Reshaping a nanobody against an OmpR/PhoB-type domain

A histidine on a helix supplies the only aromatic ring of this binding site, among leucines, a valine and a threonine, with glutamates nearby. The target is an OmpR/PhoB-type domain-containing protein from Hyphomicrobiales, possibly just one domain of it, and the binder is a nanobody. However plausible they seem, the structures and binding effects described here are computed, not measured.

Target sequence: MRCANGHCKNVLEFGDLSLDLHARQACVHGRPLDLINKEYQMLELLCLCSGQVVSKETFLVHLYGGIDEPETKIIDVFICKLRKKIGRETHDTVLIETVWGRGYRVNAEALA

Starting nanobody: QVQLVESGGGSVQAGGSLRLSCAASGYTRSLQMMGWFRQAPGKEREGVAALFTIAGTTYYADSVKGRFTVSLDNAKNTVYLQMNSLKPEDTALYYCAAIEEAKRGILRPEKYNYWGQGTQVTVSA

In silico complex, binder last:
Amino acid sequence: MRCANGHCKNVLEFGDLSLDLHARQACVHGRPLDLINKEYQMLELLCLCSGQVVSKETFLVHLYGGIDEPETKIIDVFICKLRKKIGRETHDTVLIETVWGRGYRVNAEALA
Amino acid sequence: QVQLVESGGGSVQAGGSLRLSCAASGYTRSLQMMGWFRQAPGKEREGVAALFTIAGTTYYADSVKGRFTVSLDNAKNTVYLQMNSLKPEDTALYYCAAIEEAKRGILRPEKYNYWGQGTQVTVSA
Repeated sequence: MRCANGHCKNVLEFGDLSLDLHARQACVHGRPLDLINKEYQMLELLCLCSGQVVSKETFLVHLYGGIDEPETKIIDVFICKLRKKIGRETHDTVLIETVWGRGYRVNAEALA
Repeated sequence: QVQLVESGGGSVQAGGSLRLSCAASGYTRSLQMMGWFRQAPGKEREGVAALFTIAGTTYYADSVKGRFTVSLDNAKNTVYLQMNSLKPEDTALYYCAAIEEAKRGILRPEKYNYWGQGTQVTVSA
């Protein structure tokens, strides 16, 4: 069921990728992605930023709240795992771009 | 030139409530973190509450957890601080602060680039 509260939808759709923000569920081609909580949070932030670059520092705030956070390298590990899970369902379409020296973003055109 | 304008300060008795507002304008990039800080006379400025605007996630100093609530009205670009069960030790000048890129140290004043002028909160015994 789509967003039922407020005037923003609780479901974000990017081509074959959908996020239900209320259920905290990501789907590709209508099939749920098997994401751990941190992976979902990574994808959630990328989609909420709507194609803008998300720095590794900003990911750490989102995942850990800026308290007892690990080194930024862990963000690269989560991105790698997330790319593999999405890639299985999208024939290696590049949905998450590396923006060298800055961070990561969702590729809006790849998702359309 | 980012501008932050606080309002809603005043005097109340212990146990009372106040709601502070911070209207943001003049930003060209999204303000990813907005926070409330306070400074009592003779003390250093300390973090009270903060909001990661992208995800709506909220953070609180231990001294105010359960009593204060920070929220955002995106349509008005306004951040609120609802202060309940106020205590005399909450007496301070309250500042709104913001930064474009959310970074670690979310309740540390030195991590914020933009500041309001402050609004006084006085809680009498």

Residues are numbered sequentially along each chain, not by an antibody scheme. At the start, the binder's CDR2 loop sets Phe52 against the target's Leu45, Thr58 and His62, with Ile54 and Tyr59 also making contact. Its CDR3 loop contributes Glu101, Ala102, Arg104 and Ile106. Each design makes one replacement in the best binder so far, called the reference, and is compared with it.

The R104G variant is predicted to leave this binder better able to bind the target. Arg104 in CDR3 forms salt bridges with the target's Glu57 and Glu69 and leans on Leu60, whereas glycine only grazes Val61 and Glu69. The binder's Glu101 also ends up near the like-charged target Glu57. These contacts do not explain the gain, though exposed salt bridges often earn little once the cost of shedding water is paid. R104G is carried forward as the reference.

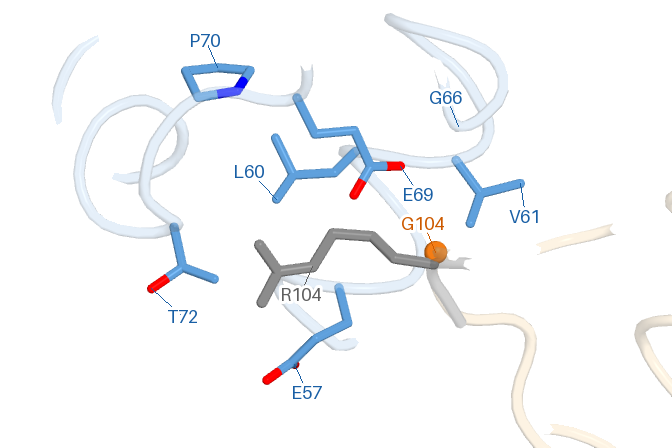
R104G, with the old side chain in gray, the new one in orange, and target residues including Glu57, Leu60, Val61 and Glu69 in blue. Dashes in these pictures mark polar contacts in a single prediction; the text goes by what most predictions agree on, which may be fewer bonds.

The predicted affinity with I106N trails that of the reference by a wide margin. Ile106 in CDR3 lies against the target's Val61 and Gly65, and with asparagine the binder cannot be placed reliably. A polar amide is probably a poor substitute for hydrocarbon on this patch, so isoleucine stays.

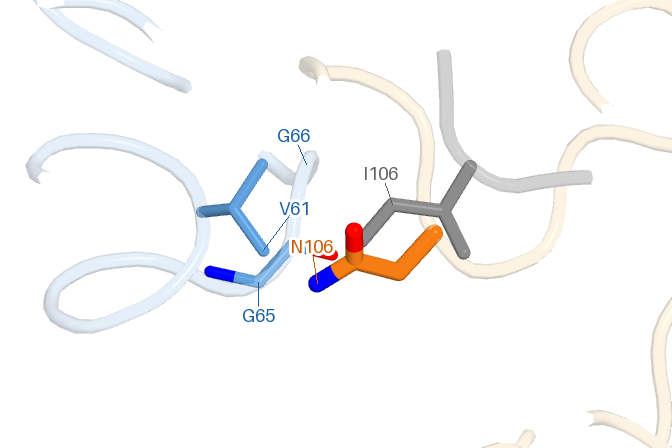
I106N beside the target's Val61, Gly65 and Gly66.

A102D is likely a major setback for binding. The binder's Ala102, in CDR3, hydrogen bonds through its backbone to the target's Thr58, and the aspartate variant has no dependable binding geometry. A backbone bond draws the loop close to the target, which may leave little room for more than a methyl group. A negative charge near target Glu57 could add to the trouble.

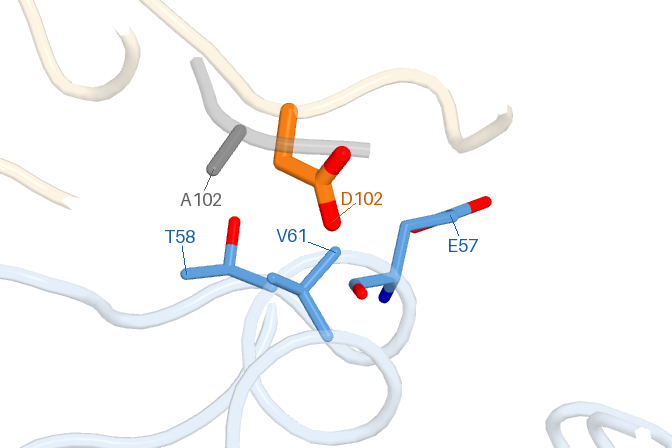
A102D laid onto the earlier design's pose, with the target's Glu57, Thr58 and Val61.

Taken on its own, G104V appears to disfavor binding in the model. Valine touches more than glycine does, meeting the target's Glu57, Leu60 and Glu69 and making a backbone hydrogen bond to Glu57, while binder Phe52 gains contact with target Val61. But the binder's Glu101 parts from target Ser55 and Glu57, and its Ala102 loses the hydrogen bond to Thr58. The branched side chain may shift the loop, trading a valuable bond for less useful contacts.

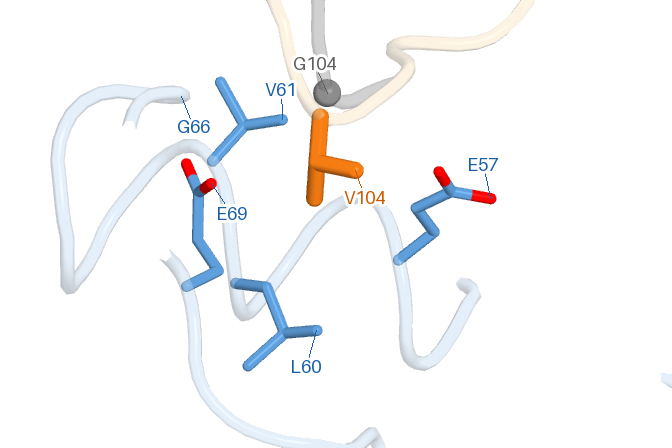
G104V among the target's Glu57, Leu60, Val61 and Glu69.

I54P is expected to make the binder better at holding the target. In the reference, Ile54 of CDR2 touches the target's Leu45, Leu48 and Cys49, and proline keeps Leu45 and Cys49. Elsewhere, the binder's Gln32 in CDR1 gains a hydrogen bond to target Thr58, and its Phe52 reaches Val61. Binder Glu101 gives up its bond to Ser55 but escapes the like charge of Glu57. A compact, rigid ring plausibly lets the neighboring residues seat better. The reference now carries I54P+R104G.

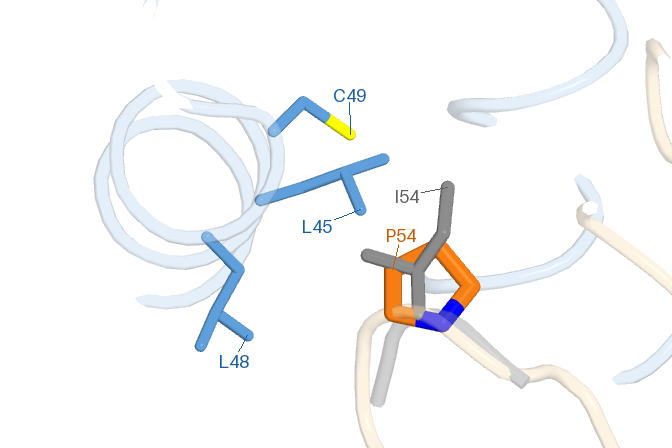
I54P against the target's Leu45, Leu48 and Cys49.

The computed affinity with E101N roughly equals that of the reference. By now Glu101 in CDR3 only brushes the target's Ser55 and Thr58, and asparagine brushes Thr58 alone. With so little engagement, the charge seems to matter little, and the reference keeps its glutamate.

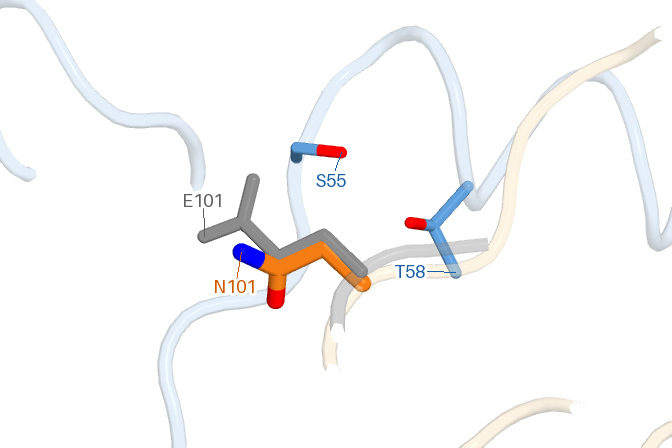
E101N near the target's Ser55 and Thr58.

G104K is likely a wash for binding. Lysine rests against the target's Glu69, which glycine hardly reaches, but forms no salt bridge. As with the original arginine, a positive charge beside these glutamates brings no evident advantage. Glycine is retained.

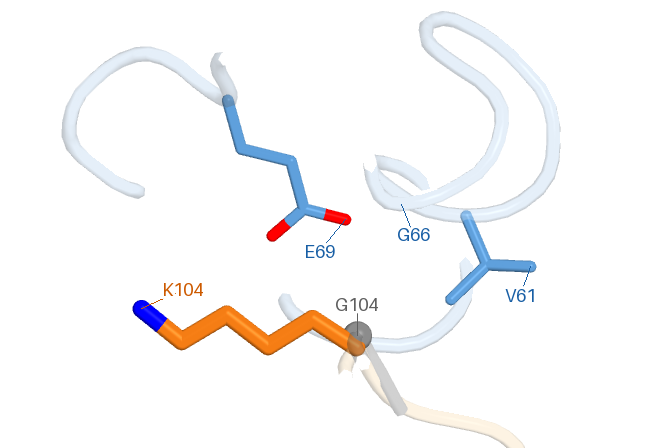
G104K with the target's Val61, Gly66 and Glu69.

By itself, A102L is predicted to disfavor binding strongly. The binder's Ala102 now combines its backbone bond to target Thr58 with a contact on Val61, and leucine leaves the complex without a trustworthy arrangement. Leucine is uncharged and would ordinarily suit a valine neighbor, so its poor showing points to a lack of space.

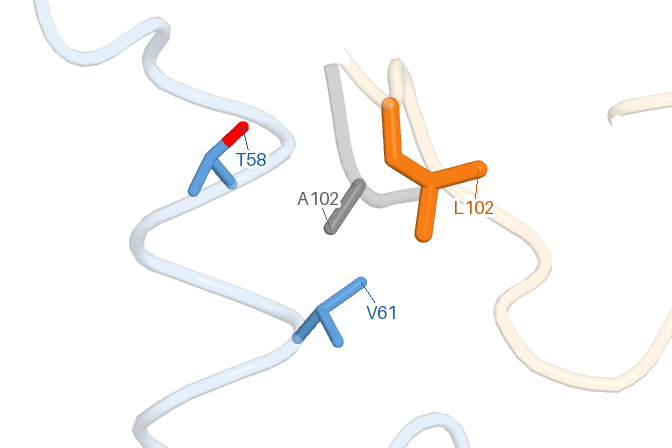
A102L next to the target's Thr58 and Val61.

The F52S variant is predicted to be far less able to bind the target. The ring of the binder's Phe52 spans the target's Leu45, Thr58, Val61 and His62, and with serine no convincing complex emerges. A small polar side chain presumably cannot cover this broad, largely nonpolar surface.

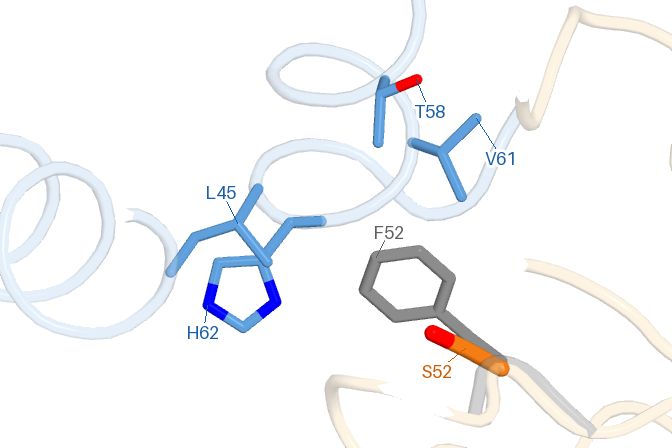
F52S laid onto the earlier design's pose, with the target's Leu45, Thr58, Val61 and His62.

The modelled affinity with I106H falls short of the reference. Isoleucine sits against the target's Gly65, while histidine makes only glancing contact there. Glycine has no side chain, so a partner has to fit against the backbone itself. Together with the asparagine result, this suggests that an aliphatic group does so better than a polar one.

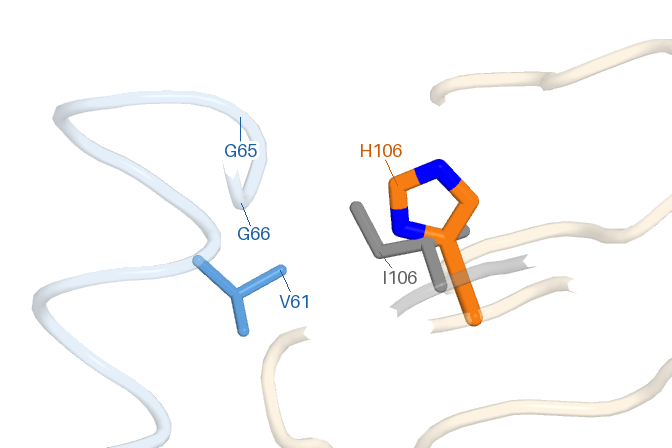
I106H near the target's Val61, Gly65 and Gly66.

G104P probably makes no real difference to predicted binding. Proline contacts the target's Glu57, Val61 and Glu69, much more than glycine manages. The binder's Lys103 also comes to rest on Glu57, and its Ile106 trades Gly65 for Val61. Since a rigid residue does as well as a flexible one, glycine's freedom of movement is unlikely to be essential. Unlike valine, proline preserves the bond from binder Ala102 to target Thr58. The reference is unchanged.

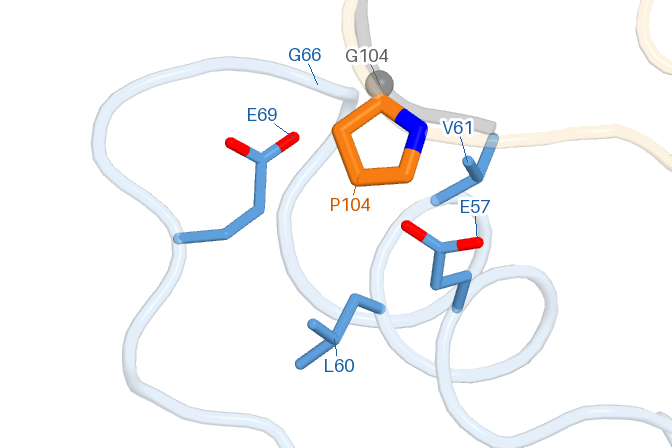
G104P among the target's Glu57, Leu60, Val61 and Glu69.

Taken alone, A102F appears to work heavily against binding in the model. Where alanine tucks against the target's Val61 with its backbone bonded to Thr58, phenylalanine yields no reliable placement of the binder. An aromatic ring probably needs room that this close approach does not offer.

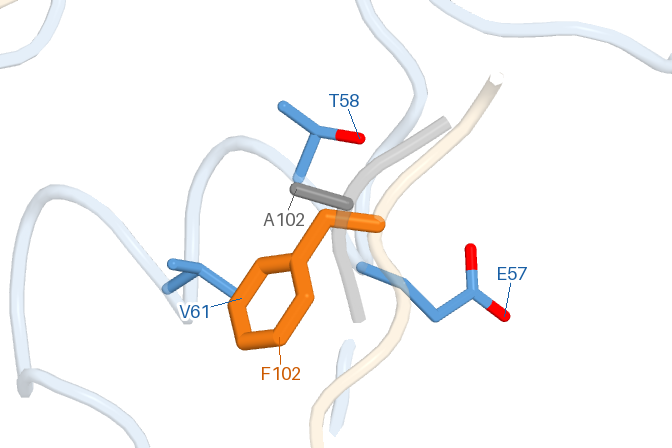
A102F laid onto the earlier design's pose, with the target's Glu57, Thr58 and Val61.

P54L is expected to leave the binder much less able to bind. Leucine touches the target's Leu45 and Cys49 just as proline does, so the local contacts reveal little. What disappears is the bond from binder Gln32 to target Thr58 and the contact of binder Phe52 with Val61, both of which arrived with proline. This supports the inference that proline helps by positioning other residues, in a way that neither leucine nor isoleucine matches.

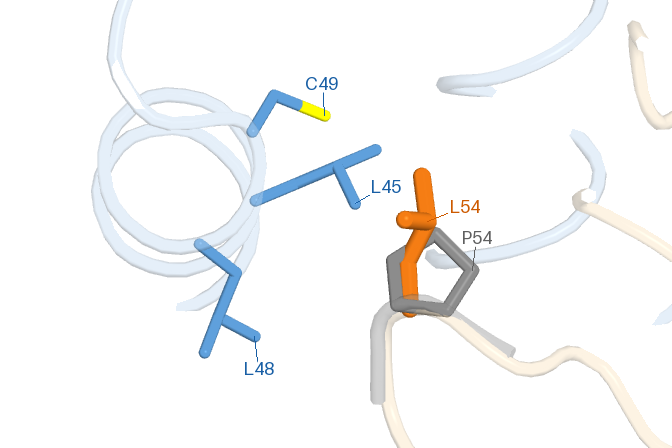
P54L against the target's Leu45, Leu48 and Cys49.

The affinity predicted for Y59F about matches that of the reference. Tyr59 in CDR2 hydrogen bonds to the backbone of target Val61 in the starting design, but in the current reference it simply lies on Gly65. Phenylalanine does the same, so the hydroxyl looks dispensable. With nothing gained, tyrosine stays.

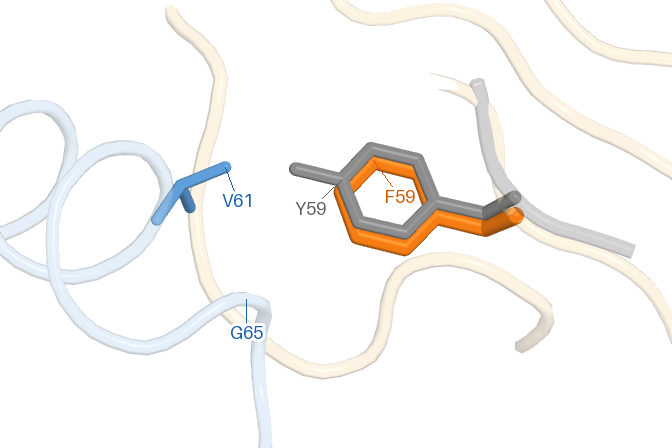
Y59F beside the target's Val61 and Gly65.

F52W is likely a severe setback for binding. Tryptophan keeps the aromatic character with which the binder's Phe52 meets the target's Leu45, Thr58, Val61 and His62, yet the model cannot settle on a complex. The double ring may be too large, which would mean that shape matters here as well as hydrophobicity.

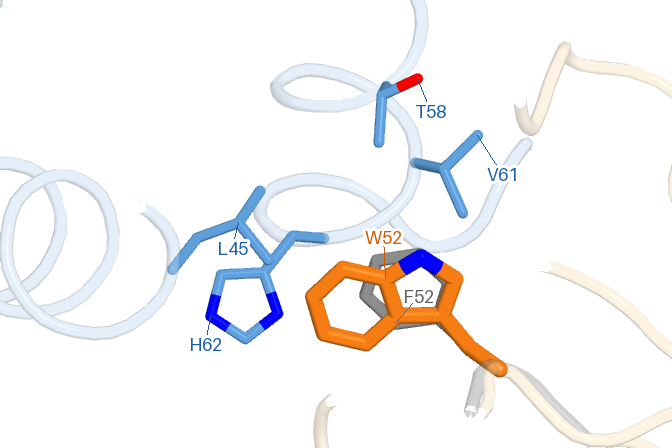
F52W laid onto the earlier design's pose, with the target's Leu45, Thr58, Val61 and His62.

On its own, A102V is computed to disfavor binding sharply. Valine adds just two methyl groups to alanine, but the close fit against the target's Thr58 and Val61 gives way to an uncertain placement. Branching right beside the backbone may crowd the target and obstruct the hydrogen bond, so even modest growth seems too much.

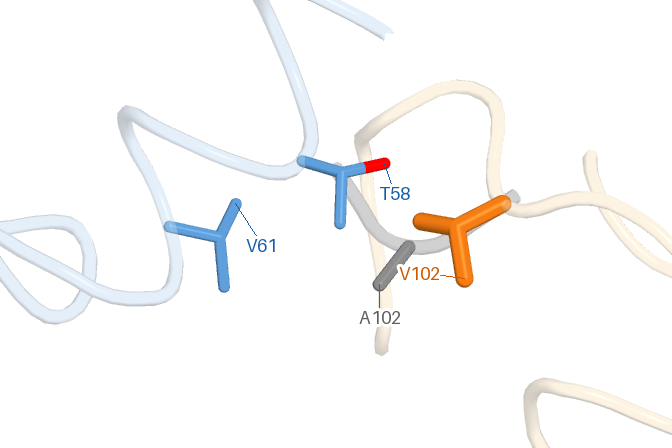
A102V next to the target's Thr58 and Val61.

The F52Y variant is predicted to bind the target far less well. Tyrosine differs from phenylalanine by a single hydroxyl, and still no credible complex is found. Among the target's Leu45, Thr58, Val61 and His62, that group may lack either space or a hydrogen-bonding partner. Compare binder position 59, where exchanging the same two residues hardly registers: the cost of a replacement depends on its surroundings.

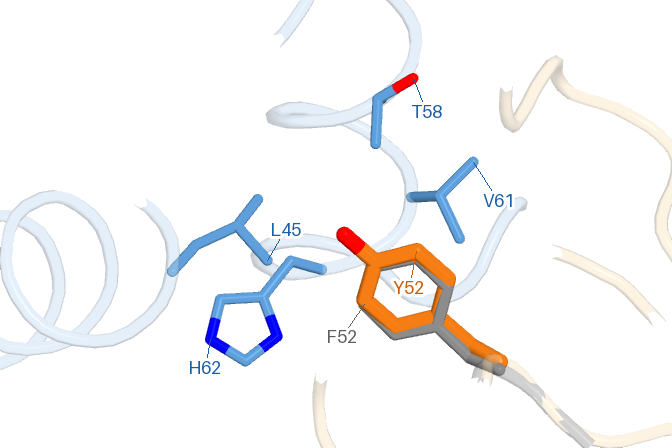
F52Y laid onto the earlier design's pose, with the target's Leu45, Thr58, Val61 and His62.

The expected affinity with A102W lies far below that of the reference. Tryptophan puts the largest side chain where alanine nestles against the target's Thr58 and Val61, and the binder's position again becomes unreliable. Crowding is the simplest explanation shared by the charged, aliphatic and aromatic replacements at this position.

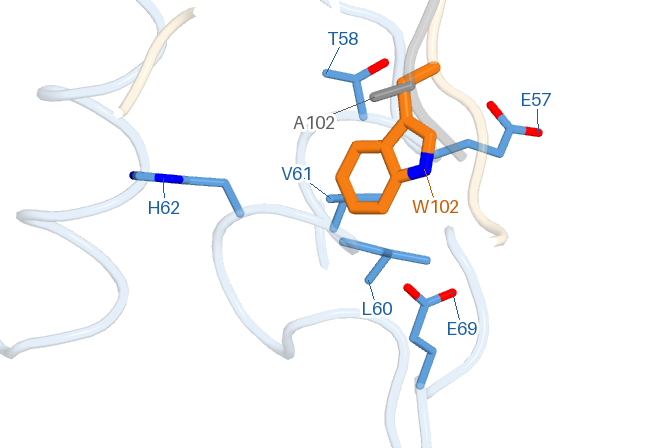
A102W laid onto the earlier design's pose, with the target's Glu57, Thr58, Leu60, Val61, His62 and Glu69.

The best design overall is I54P+R104G. It is predicted to bind far better than the starting nanobody, and its interface is modelled with confidence, although the binder's Arg29 in CDR1 sits near the like-charged Arg102 of the target.

Final nanobody: QVQLVESGGGSVQAGGSLRLSCAASGYTRSLQMMGWFRQAPGKEREGVAALFTPAGTTYYADSVKGRFTVSLDNAKNTVYLQMNSLKPEDTALYYCAAIEEAKGGILRPEKYNYWGQGTQVTVSA

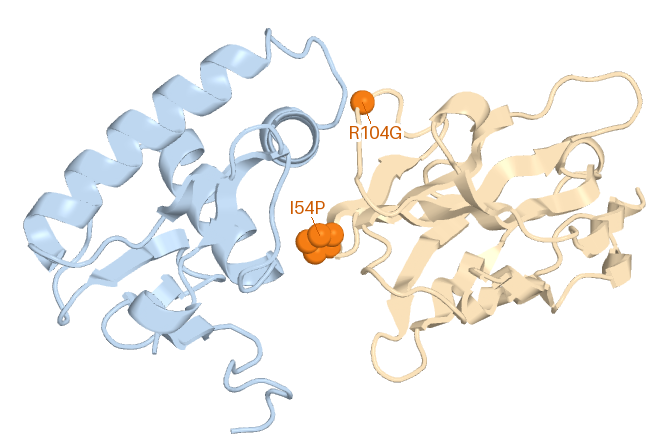
The whole final complex, with the target in pale blue, the binder in pale orange and the changed positions, I54P+R104G, as orange spheres.

The predictions favor a binder that fits closely over the target's helical patch of Leu45, Thr58, Val61 and His62. Binder position 52 needs phenylalanine to cover that patch, and position 102 needs alanine, small enough to lie on Val61 while its backbone bonds to Thr58. Proline is preferred at binder position 54, against the target's Leu45 and Cys49, and comes with a further bond to Thr58 from binder Gln32. Near the target's Gly65, the predictions favor isoleucine at position 106 and accept tyrosine or phenylalanine at 59.

The binder has more latitude at position 101, where glutamate and asparagine are comparable, and at 104, where glycine, lysine and proline fare alike. The predictions argue against anything larger than alanine at 102, a smaller, larger or hydroxylated substitute for Phe52, leucine at 54, polar residues at 106, and valine or arginine at 104. Extra contacts and salt bridges along the target's acidic edge bring no predicted reward here, so the fit around Thr58 and Val61 is the thing to protect.